Side-chain replacements in a minibinder against bacterial glutaredoxin

The target was a bacterial glutaredoxin.

Target sequence: MELTEKIKSDISDNSIILFMKGTKDMPMCGFSNQVVQILNHYGVDFKDVNILEDPMIRTKLSEHSGWPTIPQLFVKGKLVGGADIAMELHERGELLDILDTSENE

Starting sequence of the minibinder: RPRSIPKIYKFTTLISSRSEVERAKKEALKKARKIAKENGYTDEPIINVFYDEDAKGIPVVNMTITIGGVLFLFFIYILQ

Predicted structure:
Amino acid sequence: MELTEKIKSDISDNSIILFMKGTKDMPMCGFSNQVVQILNHYGVDFKDVNILEDPMIRTKLSEHSGWPTIPQLFVKGKLVGGADIAMELHERGELLDILDTSENE
Amino acid sequence: RPRSIPKIYKFTTLISSRSEVERAKKEALKKARKIAKENGYTDEPIINVFYDEDAKGIPVVNMTITIGGVLFLFFIYILQ
Repeated sequence: MELTEKIKSDISDNSIILFMKGTKDMPMCGFSNQVVQILNHYGVDFKDVNILEDPMIRTKLSEHSGWPTIPQLFVKGKLVGGADIAMELHERGELLDILDTSENE
Repeated sequence: RPRSIPKIYKFTTLISSRSEVERAKKEALKKARKIAKENGYTDEPIINVFYDEDAKGIPVVNMTITIGGVLFLFFIYILQ
């Protein structure tokens, strides 16, 4: 599978996915860490993708999403944004509803 | 709905050089302890420091302070 198609598949197949520097257990930048900590406190499950493992991931991801920086948070296949947007949504009281991917719960 | 929504604080300021980082860390911890006390938390702060760049490539120092698993303070120091 071509890398761009894998990225698209990962985004569509995972309700919440975070492209980040490092892993959720060991973030490698403060902005990625900020998003991980916010998501962990909301108690949501999410897939992490460490873009440092393959430099082409960042390039292909940003070409696809139109977002130039890492981290990038996707929910239900839609780009939410990076650390600043996640924080803004939290401060506005909007993030919990965005993260709610439950189907009848 | 979960009722333990995190209280998140974000502070952004300028810092003139990397030599100010230890002073900035002490000030960040002092402010975090004050905010924790105001919110009824006495847990010991856990601090992580990252050396990053912002979206424009400007160097930043990110300090993340967590208290009691529910209070998060993000201090962003922009090197100018």

All structures and effects on binding described here were predicted by computation, and none was measured in a laboratory.

In the first step, changing the binder's phenylalanine 74 to threonine was predicted to weaken binding. From the fourth strand, the ring had rested against Gln34, Ile38 and Met87 in the target's helices, whereas threonine reached only Gln34. The binder's Ile76 gained a contact with target Phe31, while its Asn62 lost one. The smaller side chain probably left too much nonpolar surface uncovered, and the starting design remained the running best.

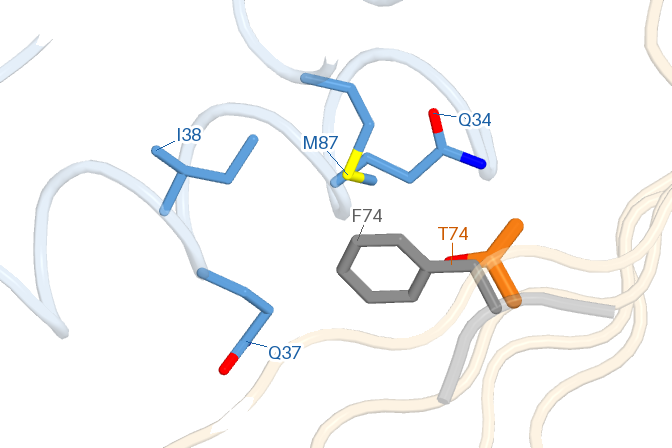
Phenylalanine 74 to threonine, with the old side chain in gray, the new one in orange, and target Gln34, Gln37, Ile38 and Met87 in blue. Here and below, any dashes link polar atoms that lie close in one sampled model; only those that persist from model to model count as bonds in the text.

The replacement of aspartate 52 with asparagine, on the binder's second strand, ranked far worse. Aspartate had lain against target Cys29 and Phe31 and formed a hydrogen bond to the backbone of Gly30. With asparagine, the calculation found no reliable placement for the binder. The two side chains are nearly the same size, which suggested that the site depended on the charge or hydrogen-bond accepting ability of the carboxylate.

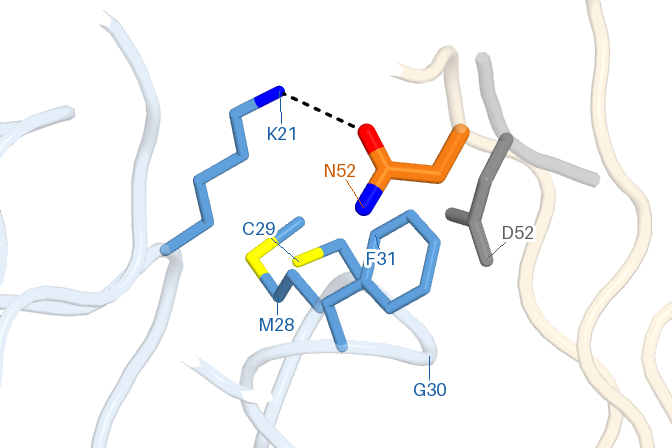
Aspartate 52 to asparagine, shown with target Lys21, Met28, Cys29, Gly30 and Phe31.

On the same strand, changing asparagine 48 to glutamine was expected to help. Asparagine had made no lasting contact with the target, and glutamine, longer by one methylene group, just grazed the target's Asn33. The extra reach may have brought the amide nearer to a polar partner, although so faint a contact explained little. This design became the running best, and Gln48 was carried forward.

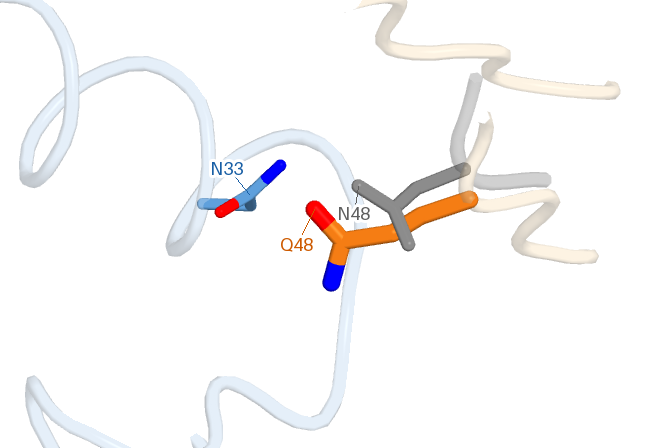
Asparagine 48 to glutamine, beside target Asn33.

Changing alanine 55 to aspartate, in a binder loop, left the ranking about the same. Both side chains merely brushed the target's Thr69. At this edge of the interface, the added charge apparently found little to attract or repel it, and alanine was retained.

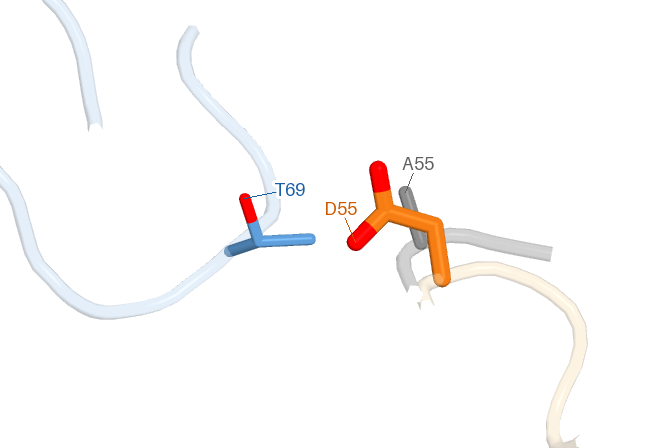
Alanine 55 to aspartate, near target Thr69.

The next step, isoleucine 8 to glutamine on the binder's first strand, was strongly disfavored by the calculation. Isoleucine had nestled among target Ile38, His41, Met87 and His90. Glutamine kept the contact with His90 and formed hydrogen bonds to Glu91 and the backbone of Met87, but no longer met Ile38 or His41. Elsewhere, the binder's Asn62 parted from target Phe31, and its Phe74 from target Ile38. A polar group must shed water to enter an interface, and the new hydrogen bonds probably could not repay both that cost and the lost hydrophobic packing.

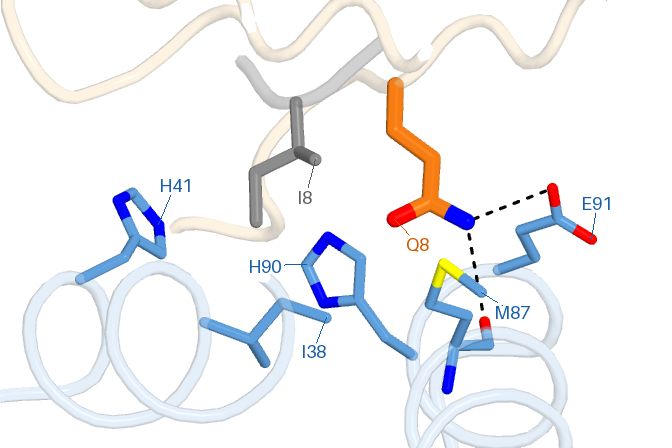
Isoleucine 8 to glutamine, among target Ile38, His41, Met87, His90 and Glu91.

Changing the binder's aspartate 52 to valine was predicted to diminish binding sharply. No dependable model of the complex emerged, so the new contacts could not be assessed. A valine side chain has no polar atoms, however, and its inability to reproduce the hydrogen bond to the backbone of target Gly30 was a plausible cause.

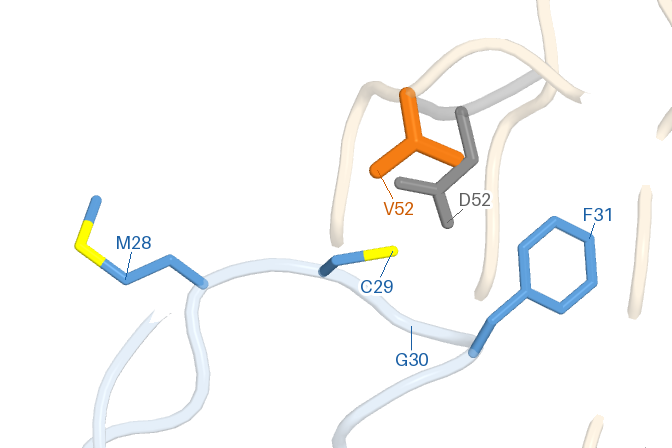
Aspartate 52 to valine, shown with target Met28, Cys29, Gly30 and Phe31.

When the binder's isoleucine 8 was changed to histidine, the design ranked far worse than the running best. The ring still touched target Met87 and His90, but gave up Ile38 and His41, and the binder's Phe74 also lost its contact with Ile38. Histidine and glutamine thus vacated the same part of the site. Together they suggested that this patch between target helices suited a branched aliphatic group better than a polar one, whether flat or flexible.

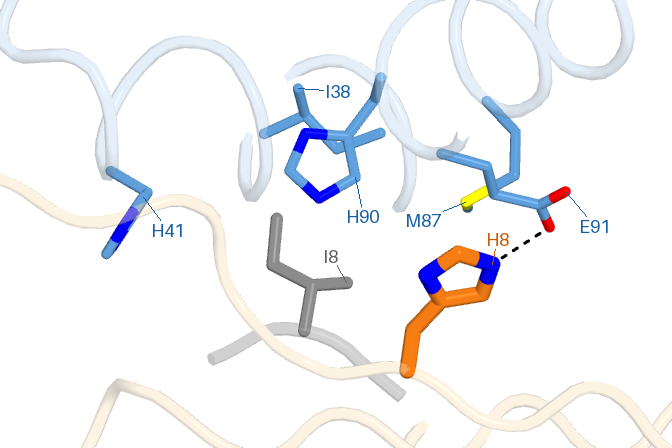
Isoleucine 8 to histidine, among target Ile38, His41, Met87, His90 and Glu91.

On the binder's fourth strand, phenylalanine 74 to serine was expected to hurt greatly. In the running best, the ring had covered target Gln34, Gln37 and Ile38, while serine offered only a hydrogen bond to Gln34. Other contacts shifted as well: the binder's Ile5 met target His90, and its Val70 and the backbone of Gly69 engaged target His41, but its Asn62 lost both target Phe31 and a hydrogen bond to Gln34. As with threonine, a small hydroxyl-bearing side chain seemed a poor substitute for a broad nonpolar ring.

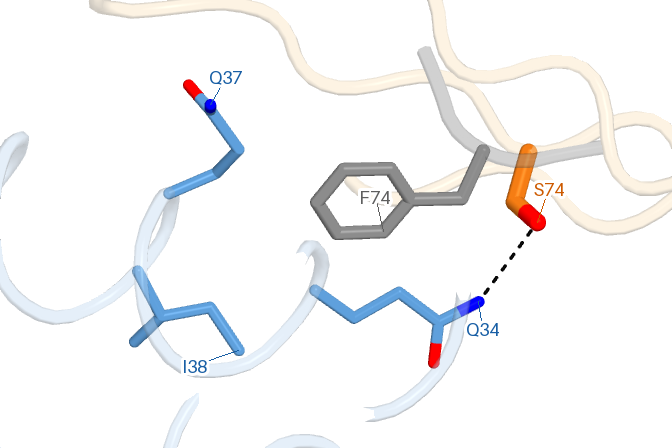
Phenylalanine 74 to serine, beside target Gln34, Gln37 and Ile38.

The replacement of phenylalanine 50 with glutamine, on the binder's second strand, was predicted to weaken binding severely. Phenylalanine had spread across the target's loop residues Met28 and Cys29 and onto Gly30 and Asn33 at the start of the adjoining helix. The variant could not be positioned on the target with any certainty. A flexible amide presumably lacked the rigid, flat surface needed to cover this junction.

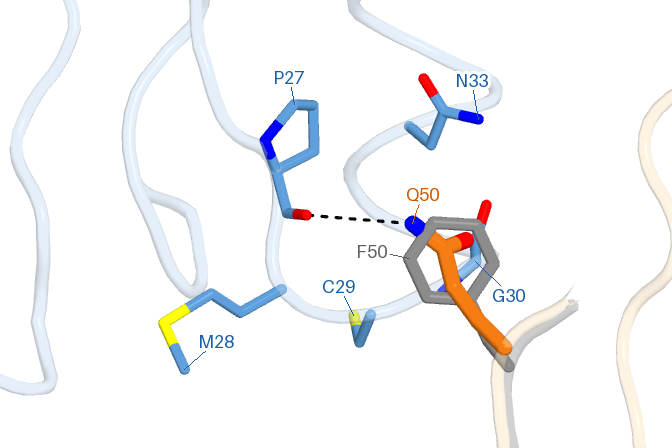
Phenylalanine 50 to glutamine, shown with target Pro27, Met28, Cys29, Gly30 and Asn33.

At the same binder position, phenylalanine 50 to leucine also ranked far worse. Again, there was no trustworthy bound structure to inspect. Because leucine preserved the hydrophobic character of the position, the result implied that the target's loop called for something more, probably the size or planar shape of the ring.

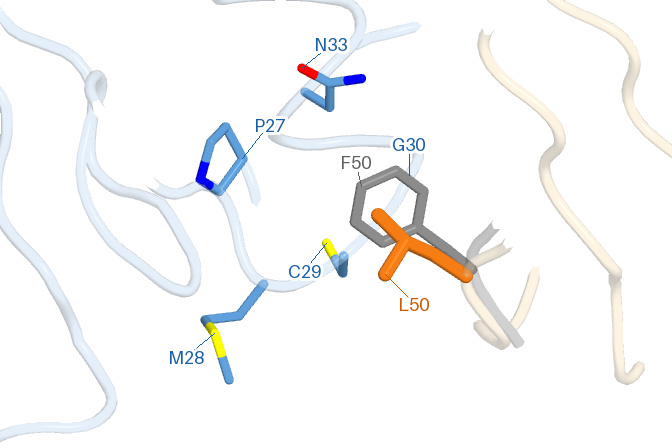
Phenylalanine 50 to leucine, with target Pro27 through Gly30 and Asn33.

Changing asparagine 62 to valine, on the binder's third strand, was disfavored by the calculation. Both residues sat against target Gly30 and Phe31, but only asparagine formed a hydrogen bond to Gln34. Losing that bond may have contributed, as may the fit of a short, branched, wholly nonpolar group beside a polar target residue. Asparagine stayed in the running best.

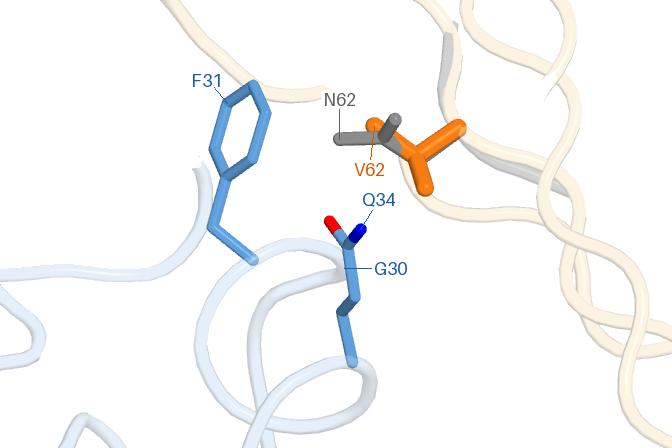
Asparagine 62 to valine, beside target Gly30, Phe31 and Gln34.

The step from aspartate 52 to isoleucine in the binder was expected to hurt badly. Like asparagine and valine, isoleucine yielded no convincing arrangement of the two proteins. Extra hydrocarbon near target Cys29 and Phe31 apparently could not stand in for the carboxylate. Backbone amide groups at the start of a helix often welcome a negative charge, and such an interaction at target Gly30 would account for all three results.

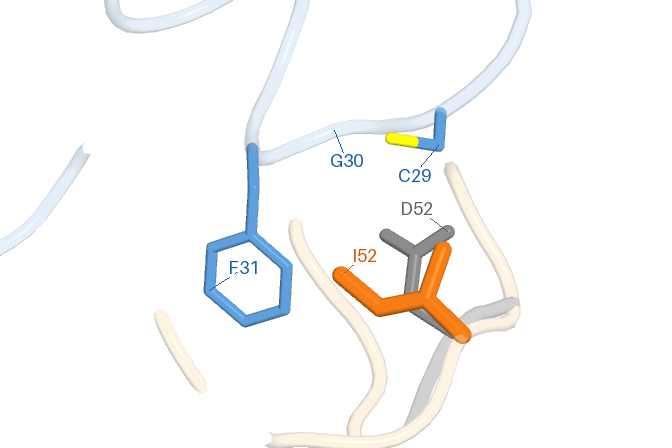
Aspartate 52 to isoleucine, with the variant superimposed on the earlier design's bound position and target Cys29, Gly30 and Phe31 drawn.

Shortening the binder's glutamine 48 to serine was predicted to diminish binding. The light touch on target Asn33 disappeared, and serine, like the original asparagine, had no persistent partner. Both shorter polar residues therefore ranked below glutamine, consistent with a need for reach at this position. Gln48 was kept.

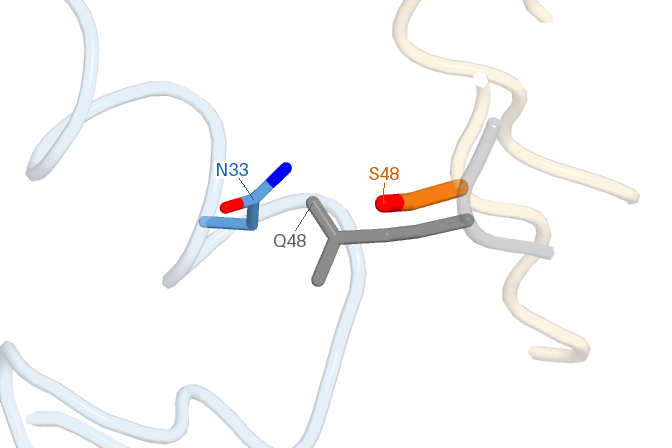
Glutamine 48 to serine, near target Asn33.

The binder's phenylalanine 50 was next changed to isoleucine, a replacement that the calculation heavily disfavored. The ring's contacts with target Met28, Cys29, Gly30 and Asn33 gave way to a complex too uncertain to interpret. Isoleucine is hydrophobic and generally well suited to strands, so its result reinforced the inference that the aromatic ring itself mattered.

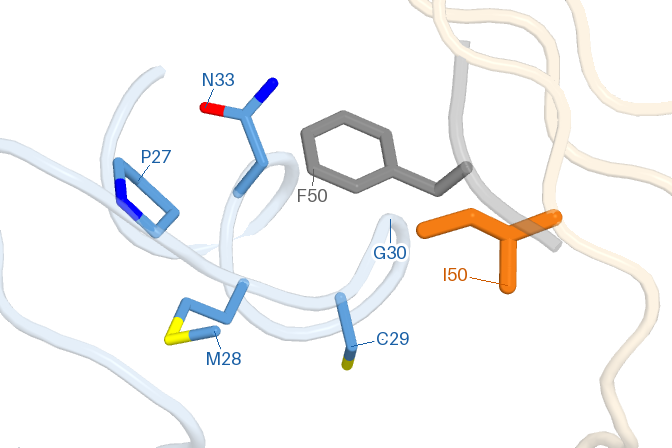
Phenylalanine 50 to isoleucine, shown with target Pro27, Met28, Cys29, Gly30 and Asn33.

Farther along the binder's second strand, glutamate 53 to tryptophan ranked worse. Glutamate had only skimmed target Phe31, and the much larger indole did no more than that. The contacts did not explain the decline, and the replacement was not carried forward.

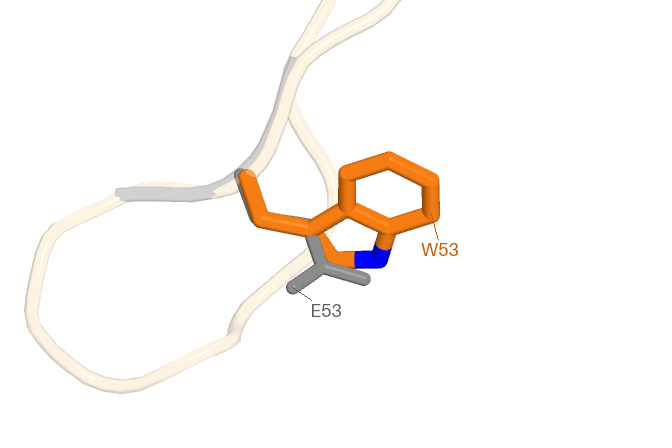
Glutamate 53 to tryptophan, with no target residue near enough to be drawn.

Changing phenylalanine 75 to arginine, on the binder's fourth strand, was predicted to strengthen binding greatly. Phenylalanine had had no stable contact with the target. Arginine lay along target Phe31, formed a hydrogen bond to Gln34 and made a salt bridge with Asp84. Its long stem and positively charged, hydrogen-bond donating tip appeared well matched to a site that combined aromatic, polar and acidic groups.

The effects extended beyond that site. The binder's Ile5 gained a contact with target Leu96, its Gln48 a hydrogen bond to target Gln37, and its Phe50 a contact with target Pro27. Meanwhile, binder Phe72 withdrew from target Gln37, and binder Phe74 from target Gln34 and Ile38. The fourth strand seemed to have settled differently, so the gain may have reflected that rearrangement as well as the arginine's own interactions. The design carrying Gln48 and Arg75 became the running best.

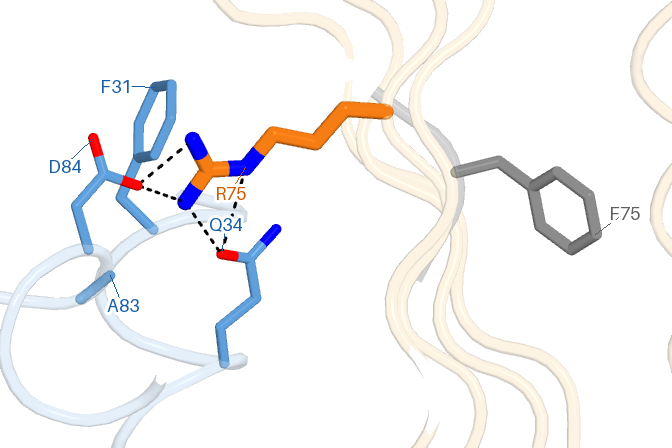
Phenylalanine 75 to arginine, among target Phe31, Gln34, Ala83 and Asp84.

In this new background, changing the binder's asparagine 62 to histidine was predicted to leave binding essentially unchanged. Histidine stayed against target Gly30 and Phe31 without the hydrogen bond to Gln34. The binder's Thr64 picked up a contact with target Gln37, and its Asp52 dropped one with target Phe31. The hydrogen bond was thus apparently dispensable here, although valine had ranked worse without it. Histidine's polarity or shape may have fitted better, or Arg75 may have compensated by engaging target Gln34, but these steps could not separate the possibilities. Asparagine was retained.

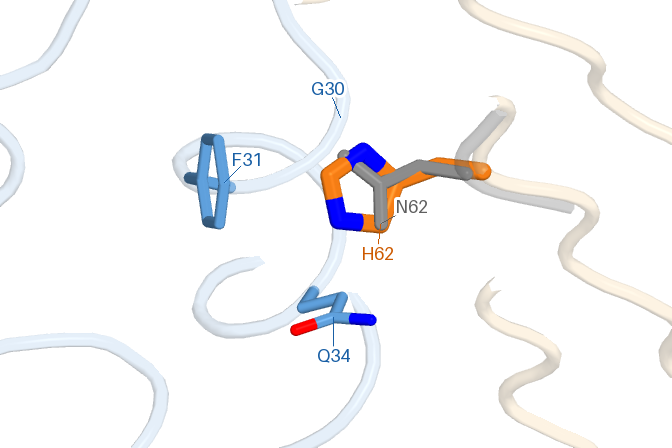
Asparagine 62 to histidine, beside target Gly30, Phe31 and Gln34.

Isoleucine 5 to proline, in the loop near the binder's amino terminus, was neither favored nor disfavored to any clear degree. Isoleucine had touched target Leu96, and proline leaned on Tyr42 instead. The exchange of largely nonpolar contacts appeared to be about even, and the running best stood.

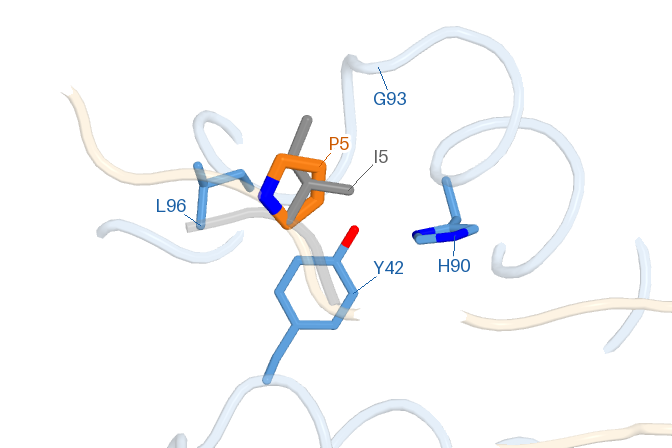
Isoleucine 5 to proline, shown with target Tyr42, His90, Gly93 and Leu96.

The best design overall combined asparagine 48 to glutamine with phenylalanine 75 to arginine. It ranked far better than the starting design, and its interface was predicted with confidence.

Final sequence: RPRSIPKIYKFTTLISSRSEVERAKKEALKKARKIAKENGYTDEPIIQVFYDEDAKGIPVVNMTITIGGVLFLFRIYILQ

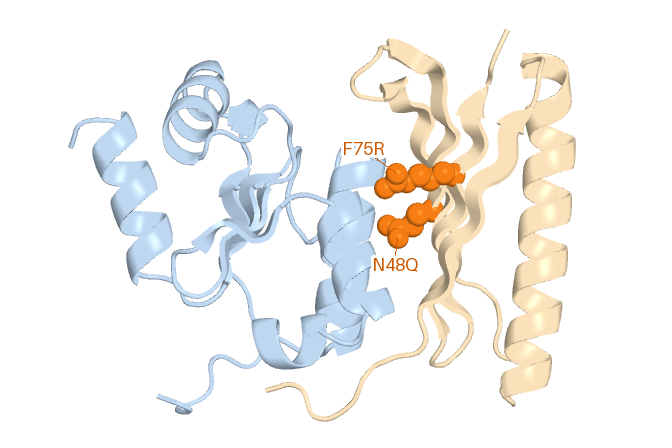
The whole final complex, with the target in pale blue, the binder in pale orange, and the side chains that differ from the start, Gln48 and Arg75, as orange spheres.

Taken together, the predictions favored a binder that met the target's loop and helix junction, from Pro27 to Asn33, with an aromatic ring at position 50 and a carboxylate at position 52. They also favored a branched hydrophobic residue at binder position 8, against target Ile38, Met87 and His90. Arginine at position 75 brought the largest predicted gain, spanning target Phe31, Gln34 and Asp84, the last of which also paired with the binder's Lys10. At position 48, the preferred side chain was an amide long enough to form hydrogen bonds to target Asn33 and Gln37, as glutamine did in the final model. Position 62 accommodated asparagine or histidine, and loop positions 5 and 55 tolerated the replacements tried.

The calculation also appeared to favor nonpolar cover over the target helix around Gln34, Gln37 and Ile38. The binder's Phe72 and Phe74 supplied it at the start, and its Leu71 and Leu73 in the final model, so the penalty for small polar residues at position 74 was established only for the earlier arrangement. The other choices to avoid, according to the predictions, were polar residues at position 8 even when they added hydrogen bonds, nonaromatic residues at 50, neutral residues at 52, shorter side chains at 48, valine at 62 and tryptophan at 53.